Engineer: What is the target, and where is its site?

Analyst: It is an ATP synthase F1 delta/epsilon subunit N-terminal domain-containing protein from a hydrothermal vent metagenome. The site spans strands and adjoining loops. All structures and outcomes here are computed, not measured.

Engineer: The target sequence is: MADAIKFEVVTPTGIILSVDVEDVYAPGQLGEFGVLEGHTDLICNLISGVVRYKTGGAVKNIAVGGGYAEVAPGKVNLLVDTAFMGEDINASEVDAELAAAEKAIDGVSEDDPDYAANKAIADFAKIKLAAAGGGKVQ

The starting design, a 77-residue minibinder, is: GDVVVILKYKKKYKLTKNVKAWIEREKIDGEWYWVGYIETKKGARLENKSKSKEYVKEFLLMVLEQKFGKDKVRIEE

The two are predicted to dock like this:
Amino acid sequence: MADAIKFEVVTPTGIILSVDVEDVYAPGQLGEFGVLEGHTDLICNLISGVVRYKTGGAVKNIAVGGGYAEVAPGKVNLLVDTAFMGEDINASEVDAELAAAEKAIDGVSEDDPDYAANKAIADFAKIKLAAAGGGKVQ
Amino acid sequence: GDVVVILKYKKKYKLTKNVKAWIEREKIDGEWYWVGYIETKKGARLENKSKSKEYVKEFLLMVLEQKFGKDKVRIEE
């Protein structure tokens, strides 16, 4: 069993996930980065995106908001604004959320306050869909 | 001793103390990326993927500077 990294995801509401993993890939400010052996220290910023990890031979996904990653010997902590386990995401509900948000910005000025709010909803809905079904998220 | 990291497009590495770091151009899922790698003798393995070569260089610097100190790391191309 090559699951030698303790991986935790934490939000303001508490610990969302605590599991032993083989590797973790997270959406860093400077691009996606992977921790394959965690015997070093690193702190870096995360942007919203899909986190991918491998545990028990299976690859799993999490949709995350922004935050930061703390890598320590044998451990990876993600401290993020929000997190949704890919397996818990209701894809049809998120499809509806995305469609509504995209409609709300269609033909709307970027100067309109509602543009930014709905654009953010649409962008994160795409991330949730990618985490649920395998992704187009970069 | 200073830590010196040599970043090459080809797979030529210079070991400075116990650290290897390099950048490659790789095709992943039909798209070209720059991919940076860090391996240490003590078992750290990190990688970073970006469309921007400069982001990858910046990631490698960030990791190495946090590990060894800002004044201990240089990139020579």

How do they meet?

Analyst: The binder's fifth strand pairs with the target's backbone between Glu32 and Glu37, while its first helix covers target Leu30, Phe33, Leu42, Ile43 and Cys44. Every change is to the binder and is judged against the reference, the best design so far.

Engineer: What does Asn48 to Val do?

Analyst: It ranks far lower. The asparagine hydrogen-bonds to the backbone of target Leu30, Gly31 and Glu32. Valine's side chain cannot, which may explain why this variant has no reliable placement.

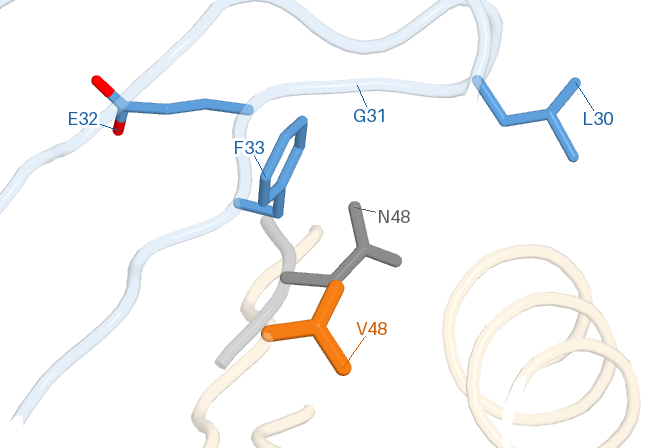
Asn48 to Val near target Leu30 to Phe33, with the old side chain gray, the new orange and the target blue. Each close-up shows one of several predicted models, with close polar atoms joined by dashes; only those that persist from model to model count as bonds in the text.

Engineer: And Glu47 to Arg, Lys49 to Leu and Tyr55 to Phe?

Analyst: Together they underperform in silico, with uncertain docking. In the reference, Glu47 hydrogen-bonds to target Tyr25, Lys49 forms a salt bridge with target Glu32, and Tyr55 touches target Leu30. Disrupting the polar pairs may be responsible.

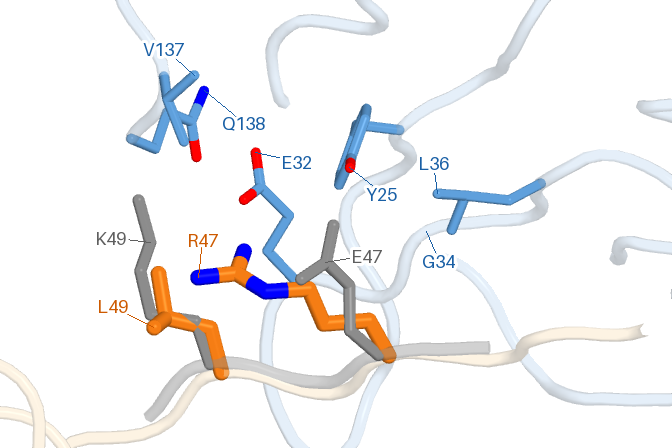
Glu47 to Arg and Lys49 to Leu near target Tyr25, Glu32, Gly34 and Leu36.

Engineer: What about Lys49 to Trp?

Analyst: It is predicted to be very damaging. No dependable complex emerges, probably because a bulky, neutral ring cannot replace the salt bridge to target Glu32.

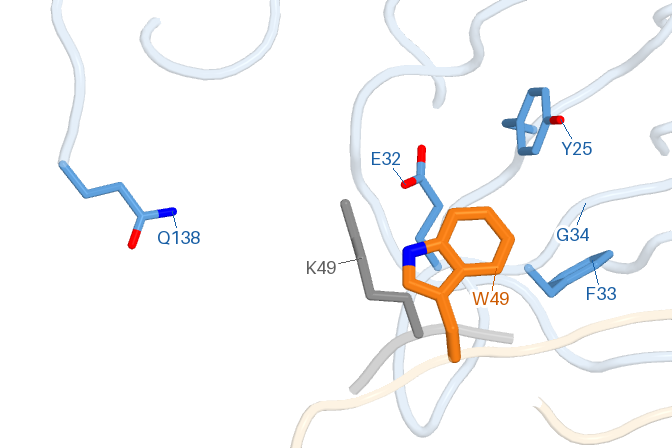
Lys49 to Trp near target Tyr25, Glu32 and Phe33.

Engineer: Arg45 to Lys with Leu46 to Arg?

Analyst: The pair ranks much lower, without a settled position. Arg45 pairs with target Leu36 and Glu37, while Leu46 rests against target Val35 and Thr40. A charge in that nonpolar contact is a plausible cause.

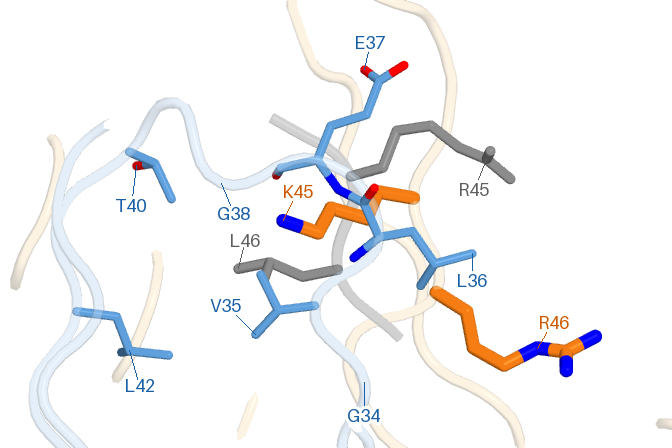
Arg45 to Lys and Leu46 to Arg, overlaid on the earlier pose near target Val35 to Glu37.

Engineer: How does Phe59 to Val fare?

Analyst: It underperforms badly in silico. The helix's phenylalanine spans target Leu30 and Phe33. Valine is probably too short for that, and the docking becomes unclear.

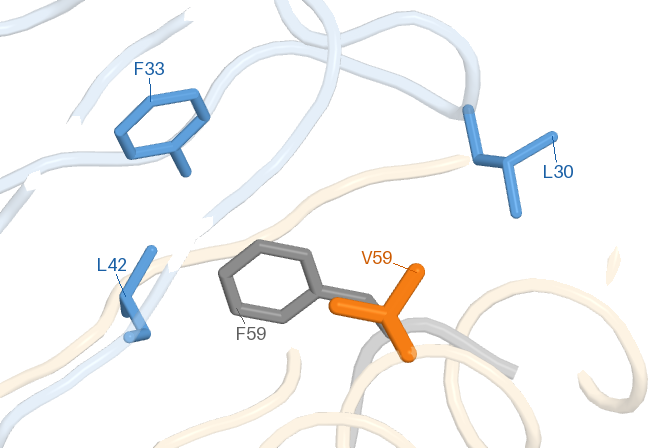
Phe59 to Val near target Leu30, Phe33 and Leu42.

Engineer: Glu47 to Ile, Tyr55 to Met and Met62 to Arg?

Analyst: These are predicted to be very harmful, leaving no trustworthy pose. Isoleucine cannot hydrogen-bond to target Tyr25, the ring beside target Leu30 goes, and a charge replaces the methionine against target Cys44. Any could contribute.

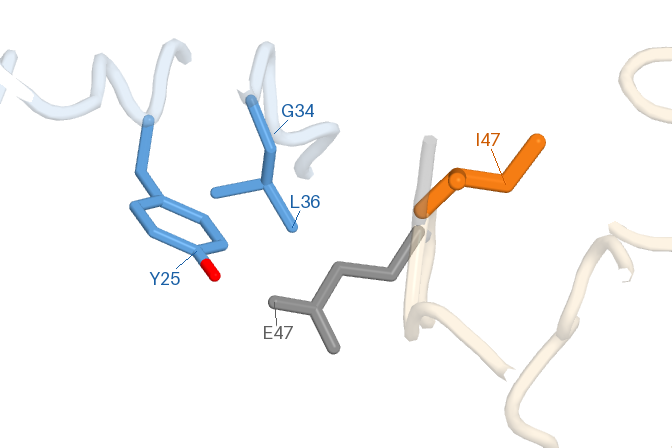
Glu47 to Ile near target Tyr25, Gly34 and Leu36.

Engineer: What happens with Met62 to Glu?

Analyst: It ranks lower. The complex is poorly defined, suggesting that the surface around target Cys44 suits nonpolar methionine better than a charge.

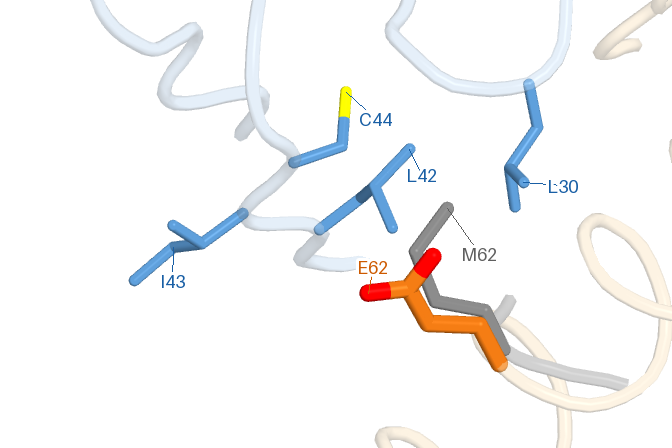
Met62 to Glu near target Leu42, Ile43 and Cys44.

Engineer: And Glu58 to Tyr?

Analyst: The prediction is strongly damaging, with no firm placement. Glutamate lies against target Leu30, and that contact alone does not explain why a ring fares so poorly.

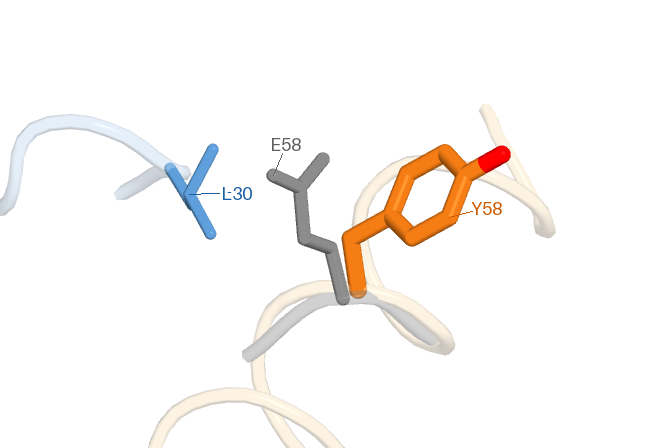
Glu58 to Tyr near target Leu30.

Engineer: Asn48 to Lys with Gln66 to Lys?

Analyst: This step underperforms in silico, and its pose is doubtful. Both amides hydrogen-bond to the target's backbone, Asn48 around Gly31 and Gln66 at Ile43. Lysines may not reproduce that geometry.

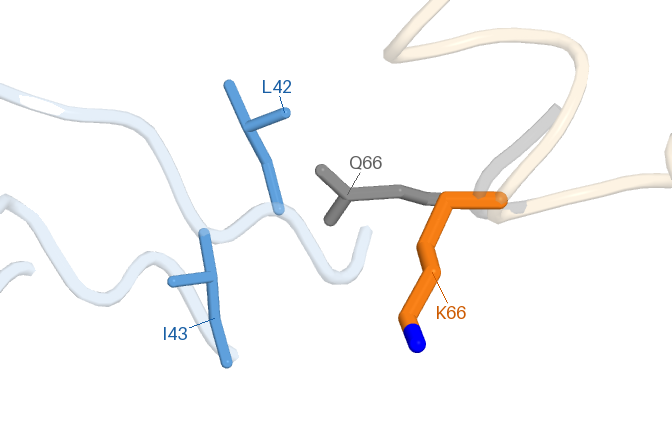
Gln66 to Lys, overlaid on the earlier pose near target Leu42 and Ile43.

Engineer: What about Glu58 to Phe?

Analyst: It ranks far lower, without a reliable complex. Since both rings fare badly in place of the glutamate beside target Leu30, tyrosine's hydroxyl seems an unlikely culprit.

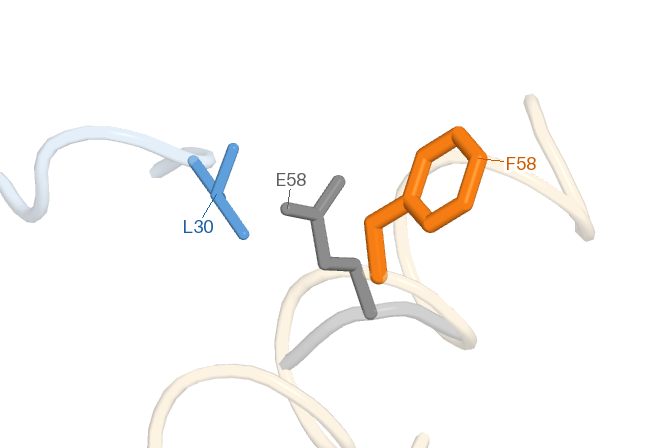
Glu58 to Phe near target Leu30.

Engineer: Glu47 to Asp, Phe59 to Leu and Val63 to Ile?

Analyst: The combination is predicted to be very harmful. Docking is uncertain despite the conservative chemistry. Aspartate may fall short of target Tyr25, leucine may cover target Phe33 less well, or isoleucine may crowd target Leu42.

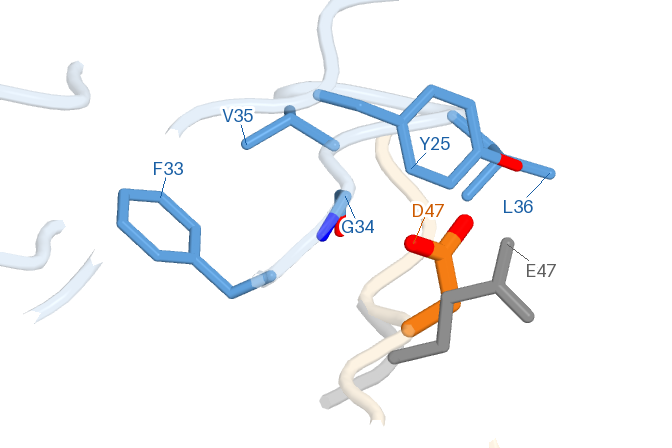
Glu47 to Asp, overlaid on the earlier pose near target Tyr25 and Leu36.

Engineer: Ala44 to Gly with Ser50 to Asn?

Analyst: The pair outperforms in silico and becomes the reference. Position 44 trades contact with target His39 and Thr40 for a backbone hydrogen bond to target Glu37, which Arg45 loses. Where serine only grazes target Leu30 and Gly31, asparagine hydrogen-bonds to the Leu30 backbone. Binder Leu46 also reaches target Leu42. Either change could drive the gain.

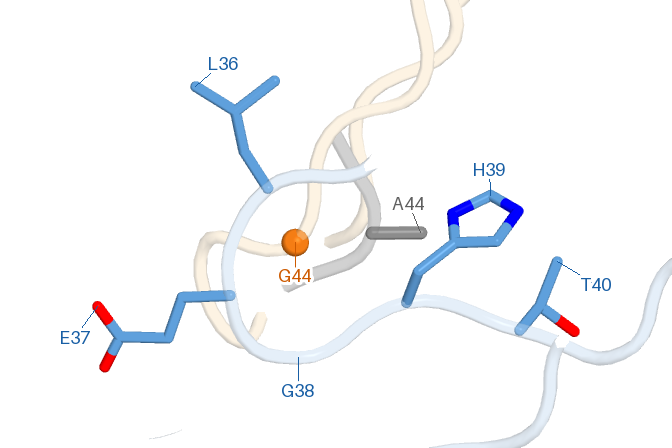
Ala44 to Gly near target Glu37, His39 and Thr40.

Engineer: Leu46 to Val, Glu47 to Pro and Asn48 to Asp?

Analyst: They rank much lower, with no settled pose. Proline lacks the backbone NH used in strand pairing, so it may disrupt the link to target Gly34. Valine also has less reach toward target Val35 and Leu42, and aspartate cannot donate asparagine's hydrogen bonds.

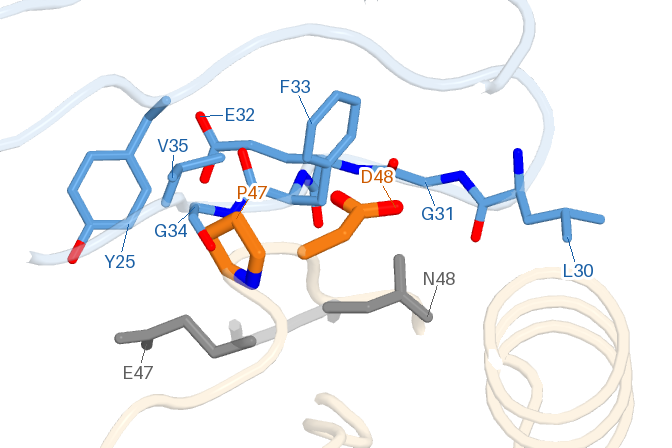
Glu47 to Pro and Asn48 to Asp, overlaid on the earlier pose near target Tyr25 and Leu30 to Val35.

Engineer: Asn48 to Val, Tyr55 to Pro and Lys67 to Gln?

Analyst: This set is predicted to be advantageous and is carried forward. Val48 exchanges hydrogen bonds for packing against target Gly31 and Phe33. Pro55 keeps the contact with target Leu30, Gln67 newly brushes target Thr40 and Asp41, and Arg45 regains its backbone bond to target Glu37. Valine alone ranks far lower in the starting design, so context matters. Perhaps Asn50 now supplies the polar anchor, but no variant isolates that.

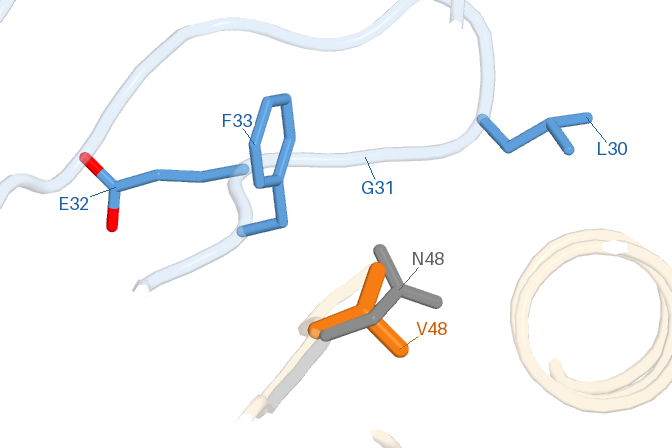
Asn48 to Val near target Leu30, Gly31, Glu32 and Phe33.

Engineer: Leu46 to Ile with Glu58 to Phe?

Analyst: That ranks lower. Position 46 keeps target Thr40 but swaps Val35 for Leu42, while phenylalanine touches target Leu30 just as glutamate does. Either change may carry the cost.

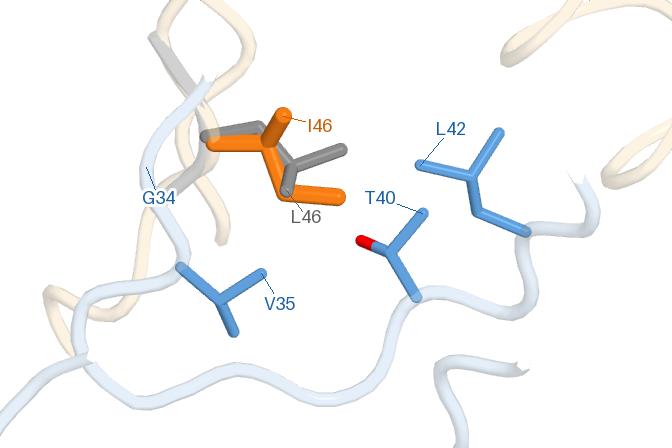
Leu46 to Ile near target Val35, Thr40 and Leu42.

Engineer: How about Phe59 to Thr?

Analyst: It is predicted to be highly damaging, and the placement turns unreliable. The ring now contacts target Leu30, Phe33 and Leu42, a patch that threonine, like valine, is probably too small to fill.

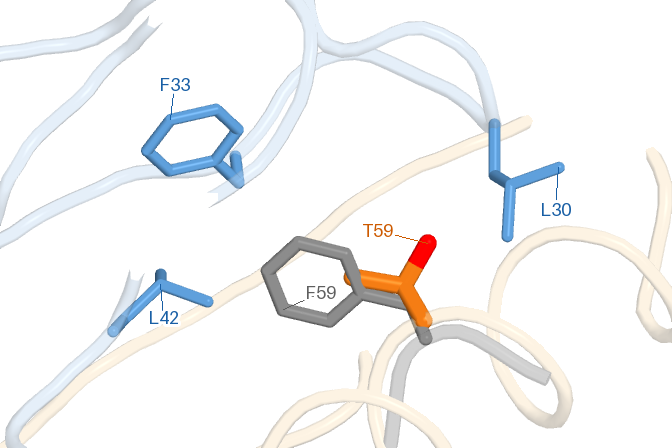
Phe59 to Thr near target Leu30, Phe33 and Leu42.

Engineer: Lys42 to Tyr, Glu47 to Gln and Lys49 to Glu?

Analyst: These underperform greatly in silico, with no convincing complex. The changes replace the lysine touching target His39, neutralize the partner of target Tyr25 and put an acid opposite target Glu32. Repulsion there is a likely contributor.

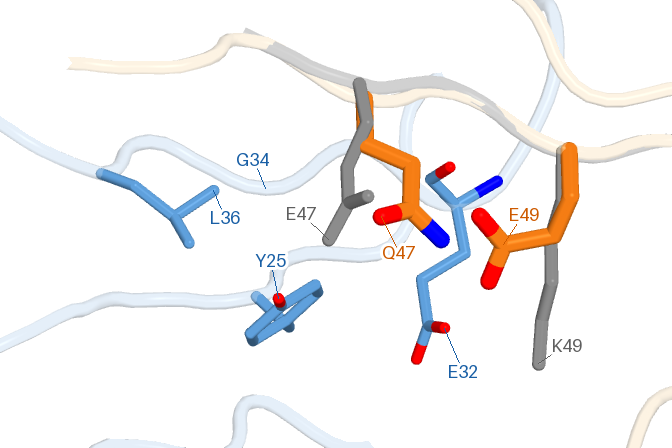
Glu47 to Gln and Lys49 to Glu, overlaid on the earlier pose near target Tyr25 and Glu32.

Engineer: Gly43 to Arg, Arg45 to Val and Val48 to Lys?

Analyst: The result ranks far lower, and its docking is unresolved. Bulk replaces a glycine grazing target Glu37, position 45 has less reach over target Leu36 and Glu37, and a charge replaces the valine against target Phe33. Their effects cannot be separated.

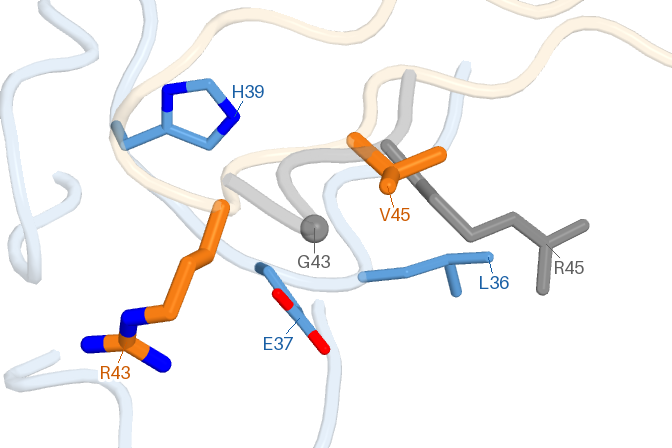
Arg45 to Val and Gly43 to Arg near target Leu36, Glu37 and His39.

Engineer: And Gly36 to Ile?

Analyst: It is predicted to be helpful and is kept. This fourth-strand position has no lasting target contact before or after. However, binder Thr40 gains a hydrogen bond to the backbone of target His39, and Met62 reaches target Leu42. Isoleucine favors strands, so it may steady the binder's sheet.

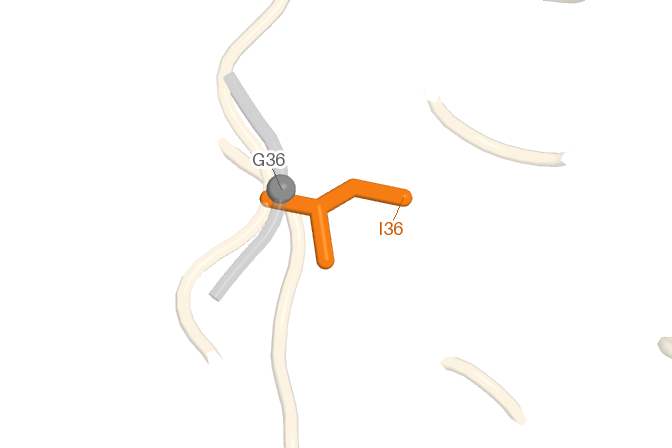
Gly36 to Ile, with no target residue near enough to draw.

Engineer: Which design is best overall?

Analyst: The one carrying Gly36 to Ile, Ala44 to Gly, Asn48 to Val, Ser50 to Asn, Tyr55 to Pro and Lys67 to Gln. It ranks far higher than the start, with a confidently predicted interface. Its sequence is: GDVVVILKYKKKYKLTKNVKAWIEREKIDGEWYWVIYIETKKGGRLEVKNKSKEPVKEFLLMVLEQQFGKDKVRIEE

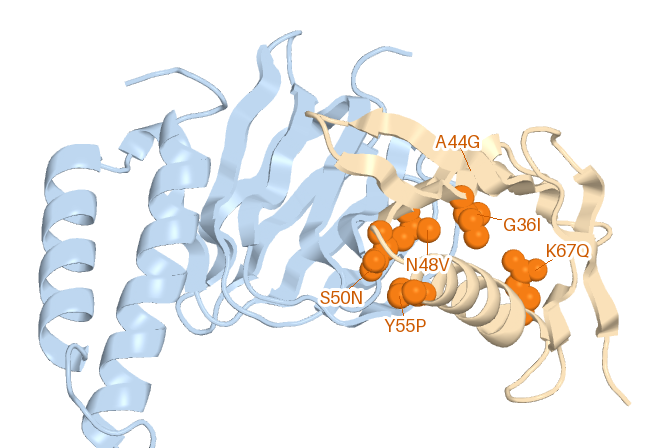
The final complex, target pale blue and binder pale orange, with changed side chains as orange spheres.

Engineer: What does this target want from a binder?

Analyst: The predictions favor a strand paired through binder Arg45, Glu47 and Lys49, with an acid facing target Tyr25 and a positive charge facing target Glu32. Between them sit nonpolar Leu46 and, in the final context, Val48. Binder Thr40, Asn50 and Gln66 add hydrogen bonds to the target's backbone. On the helix, a large aromatic at 59, flanked by nonpolar Met62 and Val63, covers the patch formed by target Leu30, Phe33, Leu42 and Cys44.

The predictions disfavor small residues at binder position 59, rings at 58, an acid at 62 and replacing Lys49. Proline within the paired strand and a charge at 46 also look risky, though both appear only alongside other changes.